Single-residue replacements in a minibinder against a bacterial DUF1905 domain-containing protein

The binder covers a surface of the DUF1905 domain-containing protein where strands and loops present tryptophan and phenylalanine rings, together with several arginines and a glycine-rich loop.

Target sequence: MPFETTLVRSPGSGGWVFAPVPAEHAPDSAGPFGRVPVTATVDGSTWATSVWRDRRAGWLLAVPARVRRGKDDGDVVTVEVTVDPTRM

Starting binder, 90 residues: MIKFDKKYMAKIIKKEYLKYKKTKDYKKMKDEVAKEIAKKYGVNAMMFSMEEDEDDKGVVILVKDKKTGDIDGHFFRLDKKTGEVKNNNN

The predicted pose of the binder on its target:
């Protein structure tokens, strides 16, 4: 089910922008270490990636520049993540 | 195509983990690992601390190709006492 979330740019170099994934939309079980392969959709763009559970920030989806098309820190995107069991 | 040496990355993780373990300044540890990986491979890099139990700590290093923006993740499981990598699933 799609949800809205606000993009967050990580401090420092590298231009890392994440879409936080609320627990109710995150994988139920992450296996032993908190990586889950997913098919992600952000604002209608779909690609294969993974979500990682950061111990402090919760579940994060890294959003490539080509997907966010100029959206950045503080901008709202519509996200859907679906576990990809073929890449587990 | 960039080829990442998992043994080299594990060595860097161990080095920085042991350096910051006493002070528990894991933010600096993660920053230094990312910086060294980014420098070595000419990529953007970031490190997350993941789940841990009594004995082990999970970490992931994200790398981003500067040309394409494509992102990949490298997971490591390390011994919290020694910093040695126990199980390196790529």

In the starting design, three binder strands lie against target Trp16, Phe18, Phe33 and Trp52, while binder Glu52 and Asp70 form salt bridges with target Arg55 and Arg66, respectively. Every structure and effect described here comes from computational prediction rather than measurement.

1. Phe75Ile replaces a ring on the binder's third strand that rests on target Phe33. With this replacement, the modelled complex seems more loosely bound, and the starting design remains the current lead. The variant cannot be placed reliably on the target, so a loss of favorable ring-to-ring packing is only a possible cause.

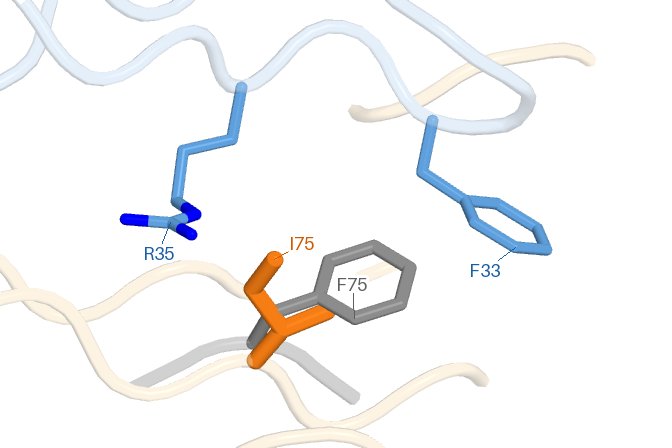
Phe75Ile overlaid on the earlier design's pose, with the old side chain gray, the new one orange, and target Phe33 and Arg35 blue. Here and below, any dashes link polar atoms that lie close in one sampled model; some don't hold up in repeat predictions, and the text doesn't count them.

2. Ala45Met lengthens a first-strand residue that only grazes target Trp16. Against the current lead, the variant loses on predicted affinity. Its binding position is uncertain, leaving no dependable contacts to explain the loss.

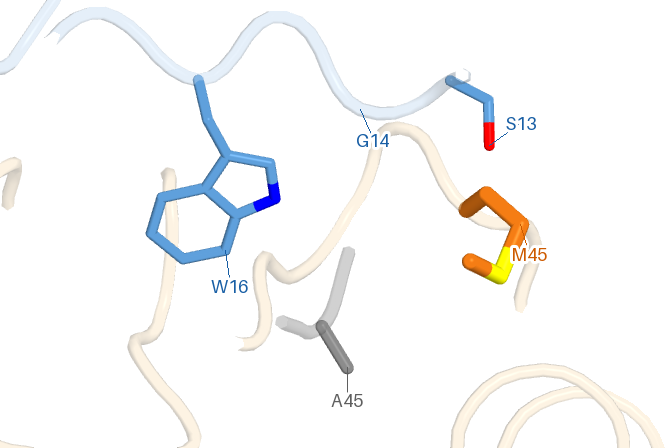
Ala45Met overlaid on the earlier design's pose, with target Ser13, Gly14 and Trp16.

3. Phe48Gly removes a first-strand ring that contacts target Phe18, Trp52 and Asp54. This binder is predicted to bind far more strongly and becomes the current lead. Gly48 makes no persistent target contact, but binder Glu51, Asp53 and Phe75 gain packing against target Arg53, Phe33 and Ser50, respectively. The bulky ring may have kept the rest of the binder from settling onto the surface.

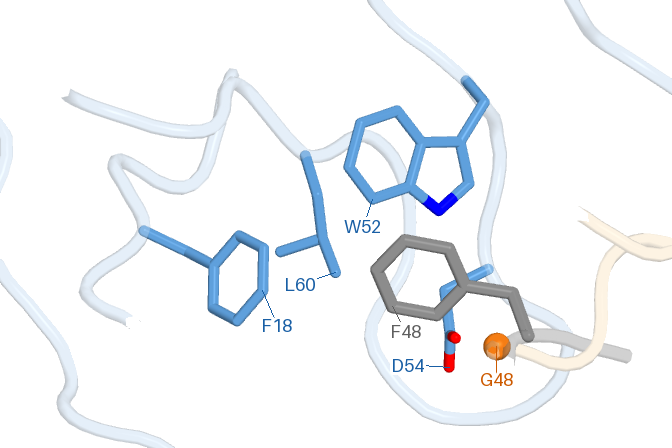
Phe48Gly with target Phe18, Trp52, Asp54 and Leu60.

4. Met46Lys puts a charge at a first-strand position that touches target Ser10, Trp16 and Phe18. Predicted affinity is about level, and the replacement is not carried forward. Lysine keeps both aromatic contacts and hydrogen-bonds to Ser10, suggesting that its long hydrocarbon stem can stand in for methionine.

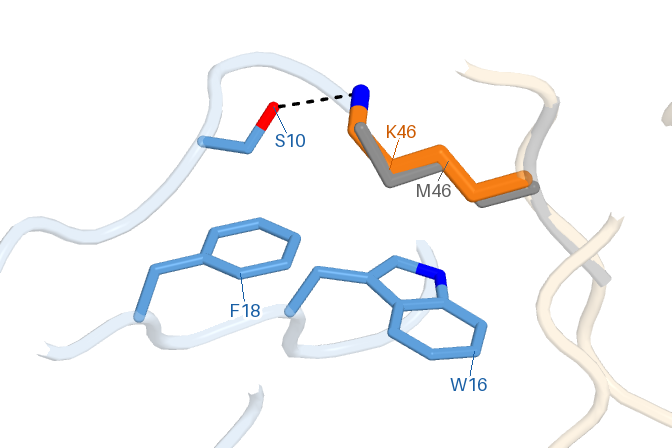
Met46Lys with target Ser10, Trp16 and Phe18.

5. Met50Leu introduces a branch into a first-strand side chain lying against target Phe33, Arg35 and Trp52. Versus the current lead, the variant is expected to be the weaker binder. Leucine keeps those partners, but binder Met46 loses target Ser10 and binder Val60 loses target Trp52. The less adaptable shape may disturb packing elsewhere.

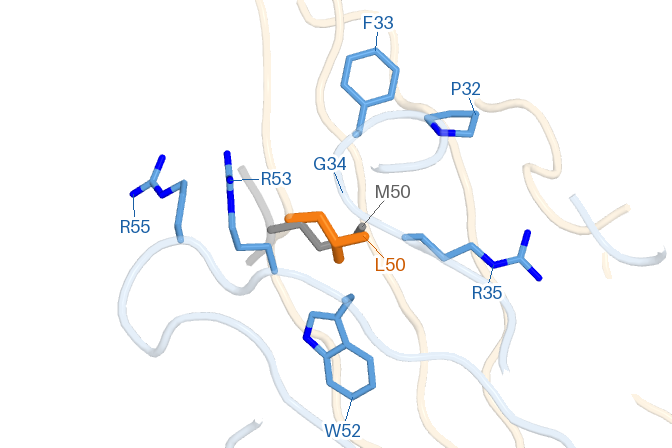
Met50Leu with target residues including Phe33, Gly34, Arg35 and Trp52.

6. Glu51Asp shortens a first-strand acid that touches target Phe33 and forms a salt bridge with target Arg53. The modelled complex seems about as tightly bound, so Glu51 stays. Aspartate preserves these interactions and adds a backbone hydrogen bond with Arg53, while binder Asn90 loses contact with target Met88. Either acid appears able to serve here.

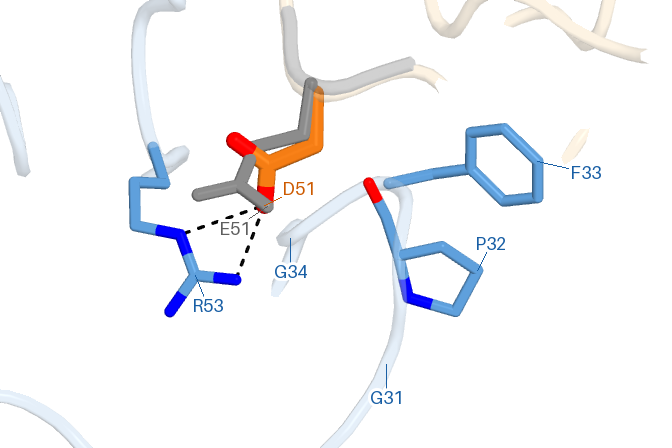
Glu51Asp with target residues including Phe33 and Arg53.

7. Asn88Asp adds a negative charge to a binder loop residue that rests on target Pro32 and hydrogen-bonds to its backbone. Against the current lead, the variant wins on predicted affinity by a wide margin, and it is carried forward with Phe48Gly. Asp88 now touches target Phe33 and forms a salt bridge with target Arg35, the likely source of the gain. Binder Met50 trades target Arg35 for Gly34, and binder Glu51 and Asp53 release Phe33.

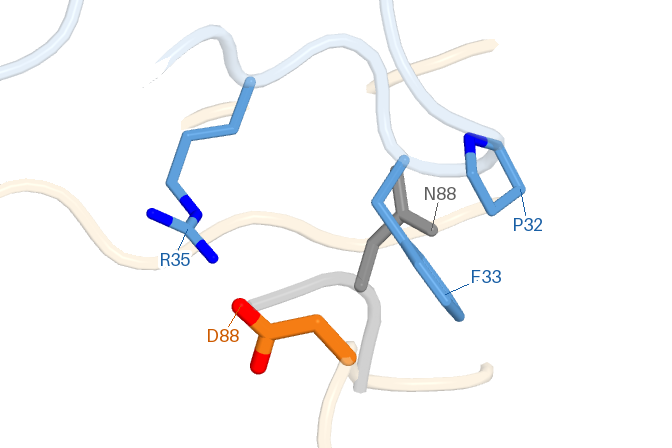
Asn88Asp with target Pro32, Phe33 and Arg35.

8. Ser49Leu enlarges a first-strand residue whose backbone hydrogen-bonds to that of target Arg55. The result is a large loss of predicted affinity. The backbone bond survives, and the contacts do not explain the loss.

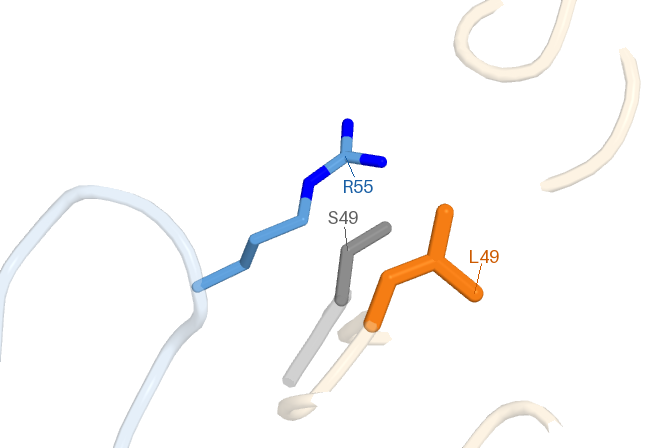
Ser49Leu with target Arg55.

9. Ile71Leu moves the branch point of a third-strand side chain seated against target Trp16, Ala62 and Pro64. Versus the current lead, the variant is expected to be much the weaker binder. Leucine reaches the same three residues, so the cause may be a finer difference in fit than the contacts reveal.

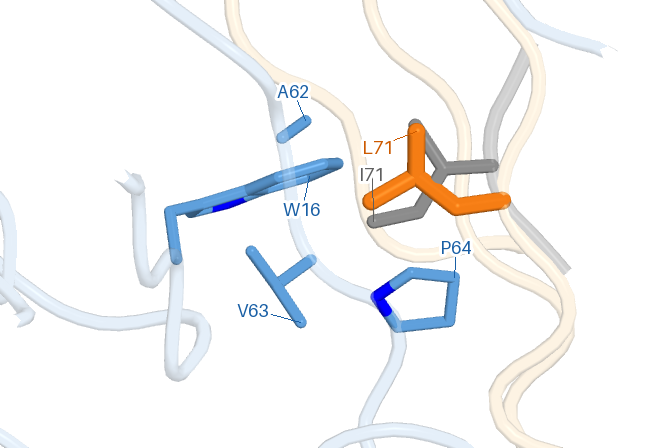
Ile71Leu with target Trp16, Ala62, Val63 and Pro64.

10. Asn44Asp places an acid at a first-strand position in marginal contact with target Gly14 and Trp16. With this replacement, the modelled complex seems far more loosely bound. The contacts remain marginal and offer no explanation, although this aspartate, unlike binder Asp88, gains no salt bridge to the target.

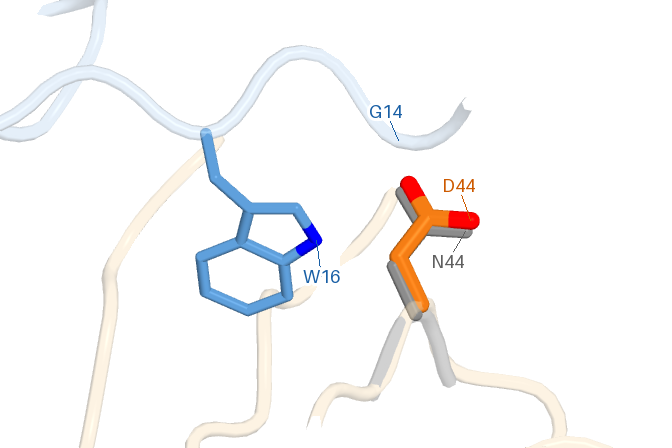
Asn44Asp with target Gly14 and Trp16.

11. Lys64Gln neutralizes a second-strand residue that lies along target Trp16 and hydrogen-bonds to the backbone of target Gly14 and Gly15. Against the current lead, the variant loses heavily on predicted affinity. Glutamine retains Trp16 but makes neither hydrogen bond, probably because it lacks lysine's reach and charged amine. Other contacts also shift, including loss of the backbone bond between binder Ser49 and target Arg55.

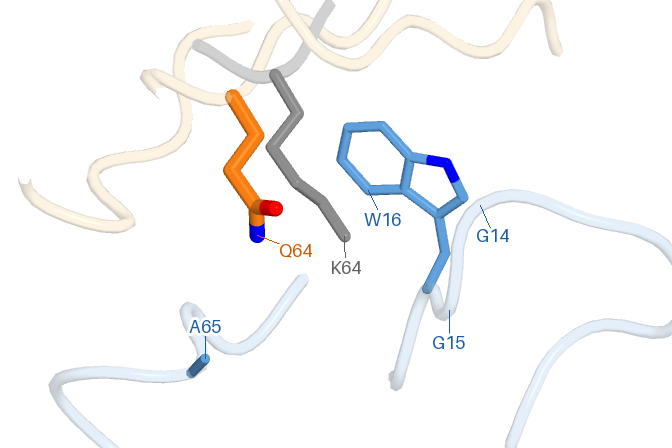
Lys64Gln with target Gly14, Gly15, Trp16 and Ala65.

12. Met50His puts a polar ring where methionine, in the current lead, touches target Gly34 and Trp52. This binder is predicted to bind far more weakly. Histidine contacts target Phe33, Arg35 and Trp52 and hydrogen-bonds to the Phe33 backbone. However, binder Ser49 loses its backbone bond to target Arg55, and binder Met46 and Phe75 lose target Ser10 and Trp52, respectively. The rigid ring seems to gain local contacts at the expense of the wider interface.

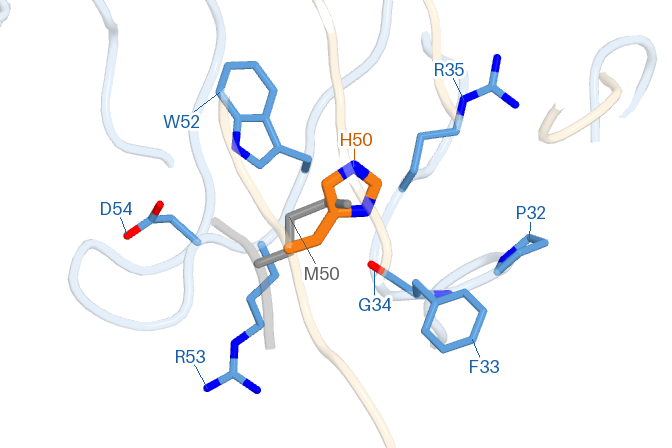
Met50His with target residues including Phe33, Gly34, Arg35 and Trp52.

13. Met50Gly removes the same side chain from its place against target Gly34 and Trp52. Predicted affinity falls. Glycine only brushes target Arg53 and Arg55, and binder Met46 again loses target Ser10. A new hydrogen bond from binder Arg77 to the backbone of target Pro32 apparently does not make up for the missing packing.

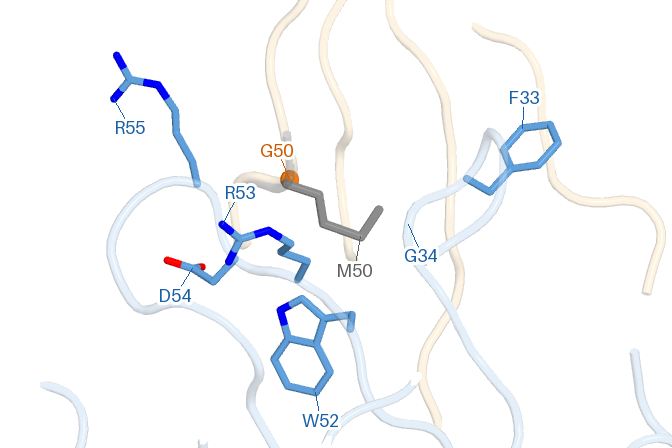
Met50Gly with target residues including Gly34, Trp52, Arg53 and Arg55.

14. Arg77Trp substitutes a large aromatic group for a third-strand arginine that lies against target Phe33. Versus the current lead, the variant is expected to be a far weaker binder. Tryptophan touches both target Pro32 and Phe33, and binder Met50 also gains Phe33. These additions do not explain the result, but the loss of a cation beside the aromatic ring might.

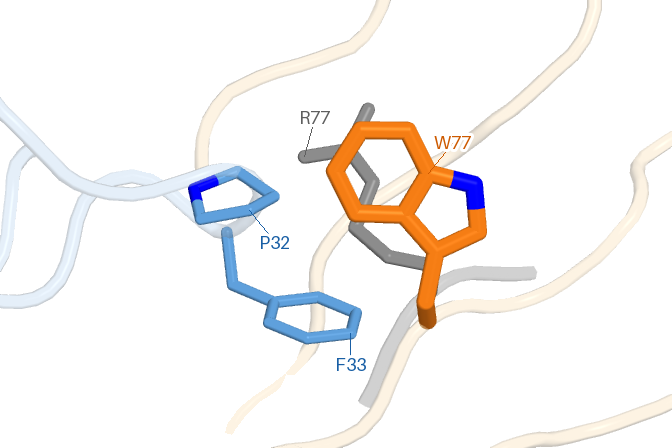
Arg77Trp with target Pro32 and Phe33.

15. Ile71Met places an unbranched chain where isoleucine meets target Trp16, Ala62 and Pro64. The modelled complex seems much more loosely bound. As with leucine, all three contacts persist, suggesting that hydrophobic character alone does not reproduce isoleucine's fit.

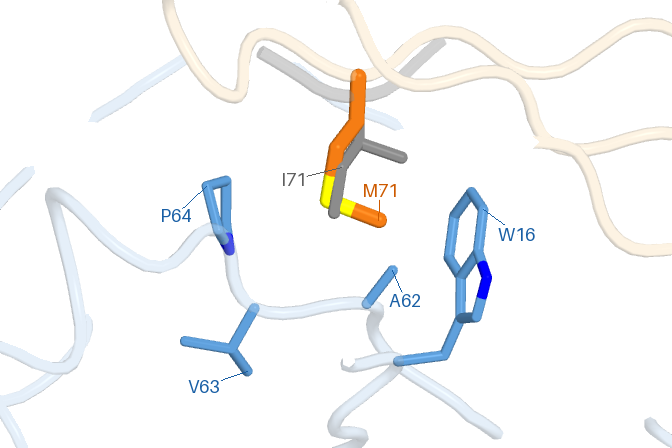
Ile71Met with target Trp16, Ala62, Val63 and Pro64.

16. Ile71Val trims one carbon from the side chain facing target Trp16, Ala62 and Pro64 while keeping its branch point. Against the current lead, the variant loses substantially on predicted affinity. Valine reaches only Trp16, although binder Ser49 gains packing against target Arg55. Together with the leucine and methionine variants, this suggests that both length and branching matter.

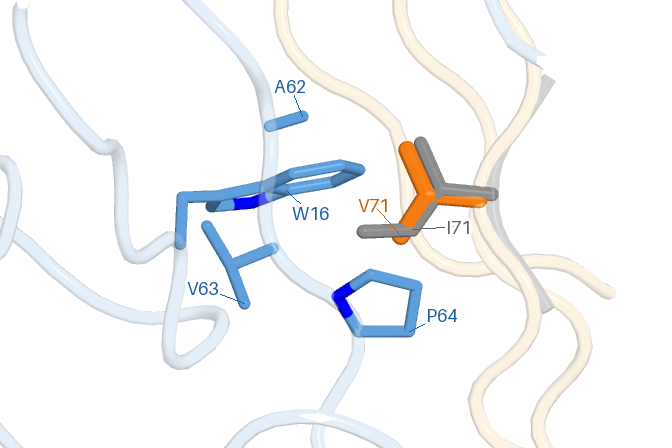
Ile71Val with target Trp16, Ala62, Val63 and Pro64.

17. Lys64Glu reverses the charge of the residue that touches target Trp16 and bonds to the backbone of target Gly14 and Gly15. Predicted affinity drops sharply. Glutamate keeps Trp16 but cannot donate those hydrogen bonds; among other shifts, binder Met46 loses target Ser10 and binder Asp88 loses target Phe33. Since neutral glutamine also fares badly, the missing amine is a likelier cause than the negative charge alone.

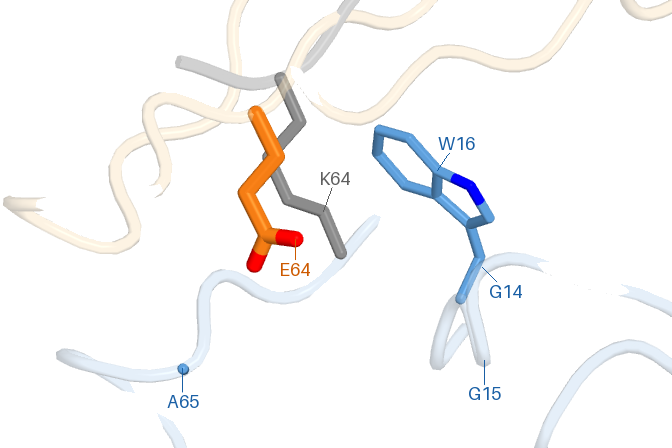
Lys64Glu with target Gly14, Gly15, Trp16 and Ala65.

The best design overall carries Phe48Gly and Asn88Asp. Its interface is modelled with confidence, and it is predicted to bind far more strongly than the starting design.

Final binder: MIKFDKKYMAKIIKKEYLKYKKTKDYKKMKDEVAKEIAKKYGVNAMMGSMEEDEDDKGVVILVKDKKTGDIDGHFFRLDKKTGEVKNDNN

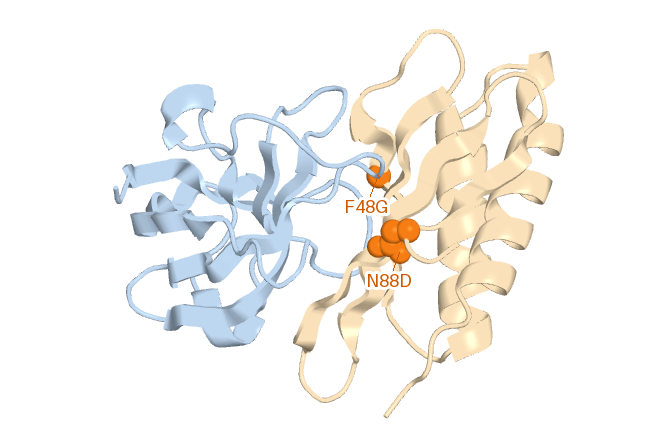
The whole final complex, with the target pale blue, the binder pale orange, and side chains that differ from the start as orange spheres.

The predictions favor a binder whose strands lay closely fitted hydrophobic side chains over target Trp16, Phe18 and Trp52, using binder Met46, Met50, Val60, Leu62, Ile71 and Phe75. Among the residues tried, they prefer flexible methionine at 50, the particular shape of isoleucine at 71 and an aromatic ring at 75. At 48 they prefer glycine to phenylalanine, despite the ring's direct contacts.

Around this core, the favored design pairs binder Glu51, Glu52, Asp70 and Asp88 with target Arg53, Arg55, Arg66 and Arg35, respectively. It also keeps binder Lys64 bonded to the target's glycine-rich loop and binder Arg77 against target Phe33. Binder position 46 tolerates lysine, and 51 tolerates aspartate. The predictions disfavor added bulk at binder positions 45 and 49, an unpaired acid at 44, loss of the amine at 64, and rings at 50 or 77, even where those rings add contacts.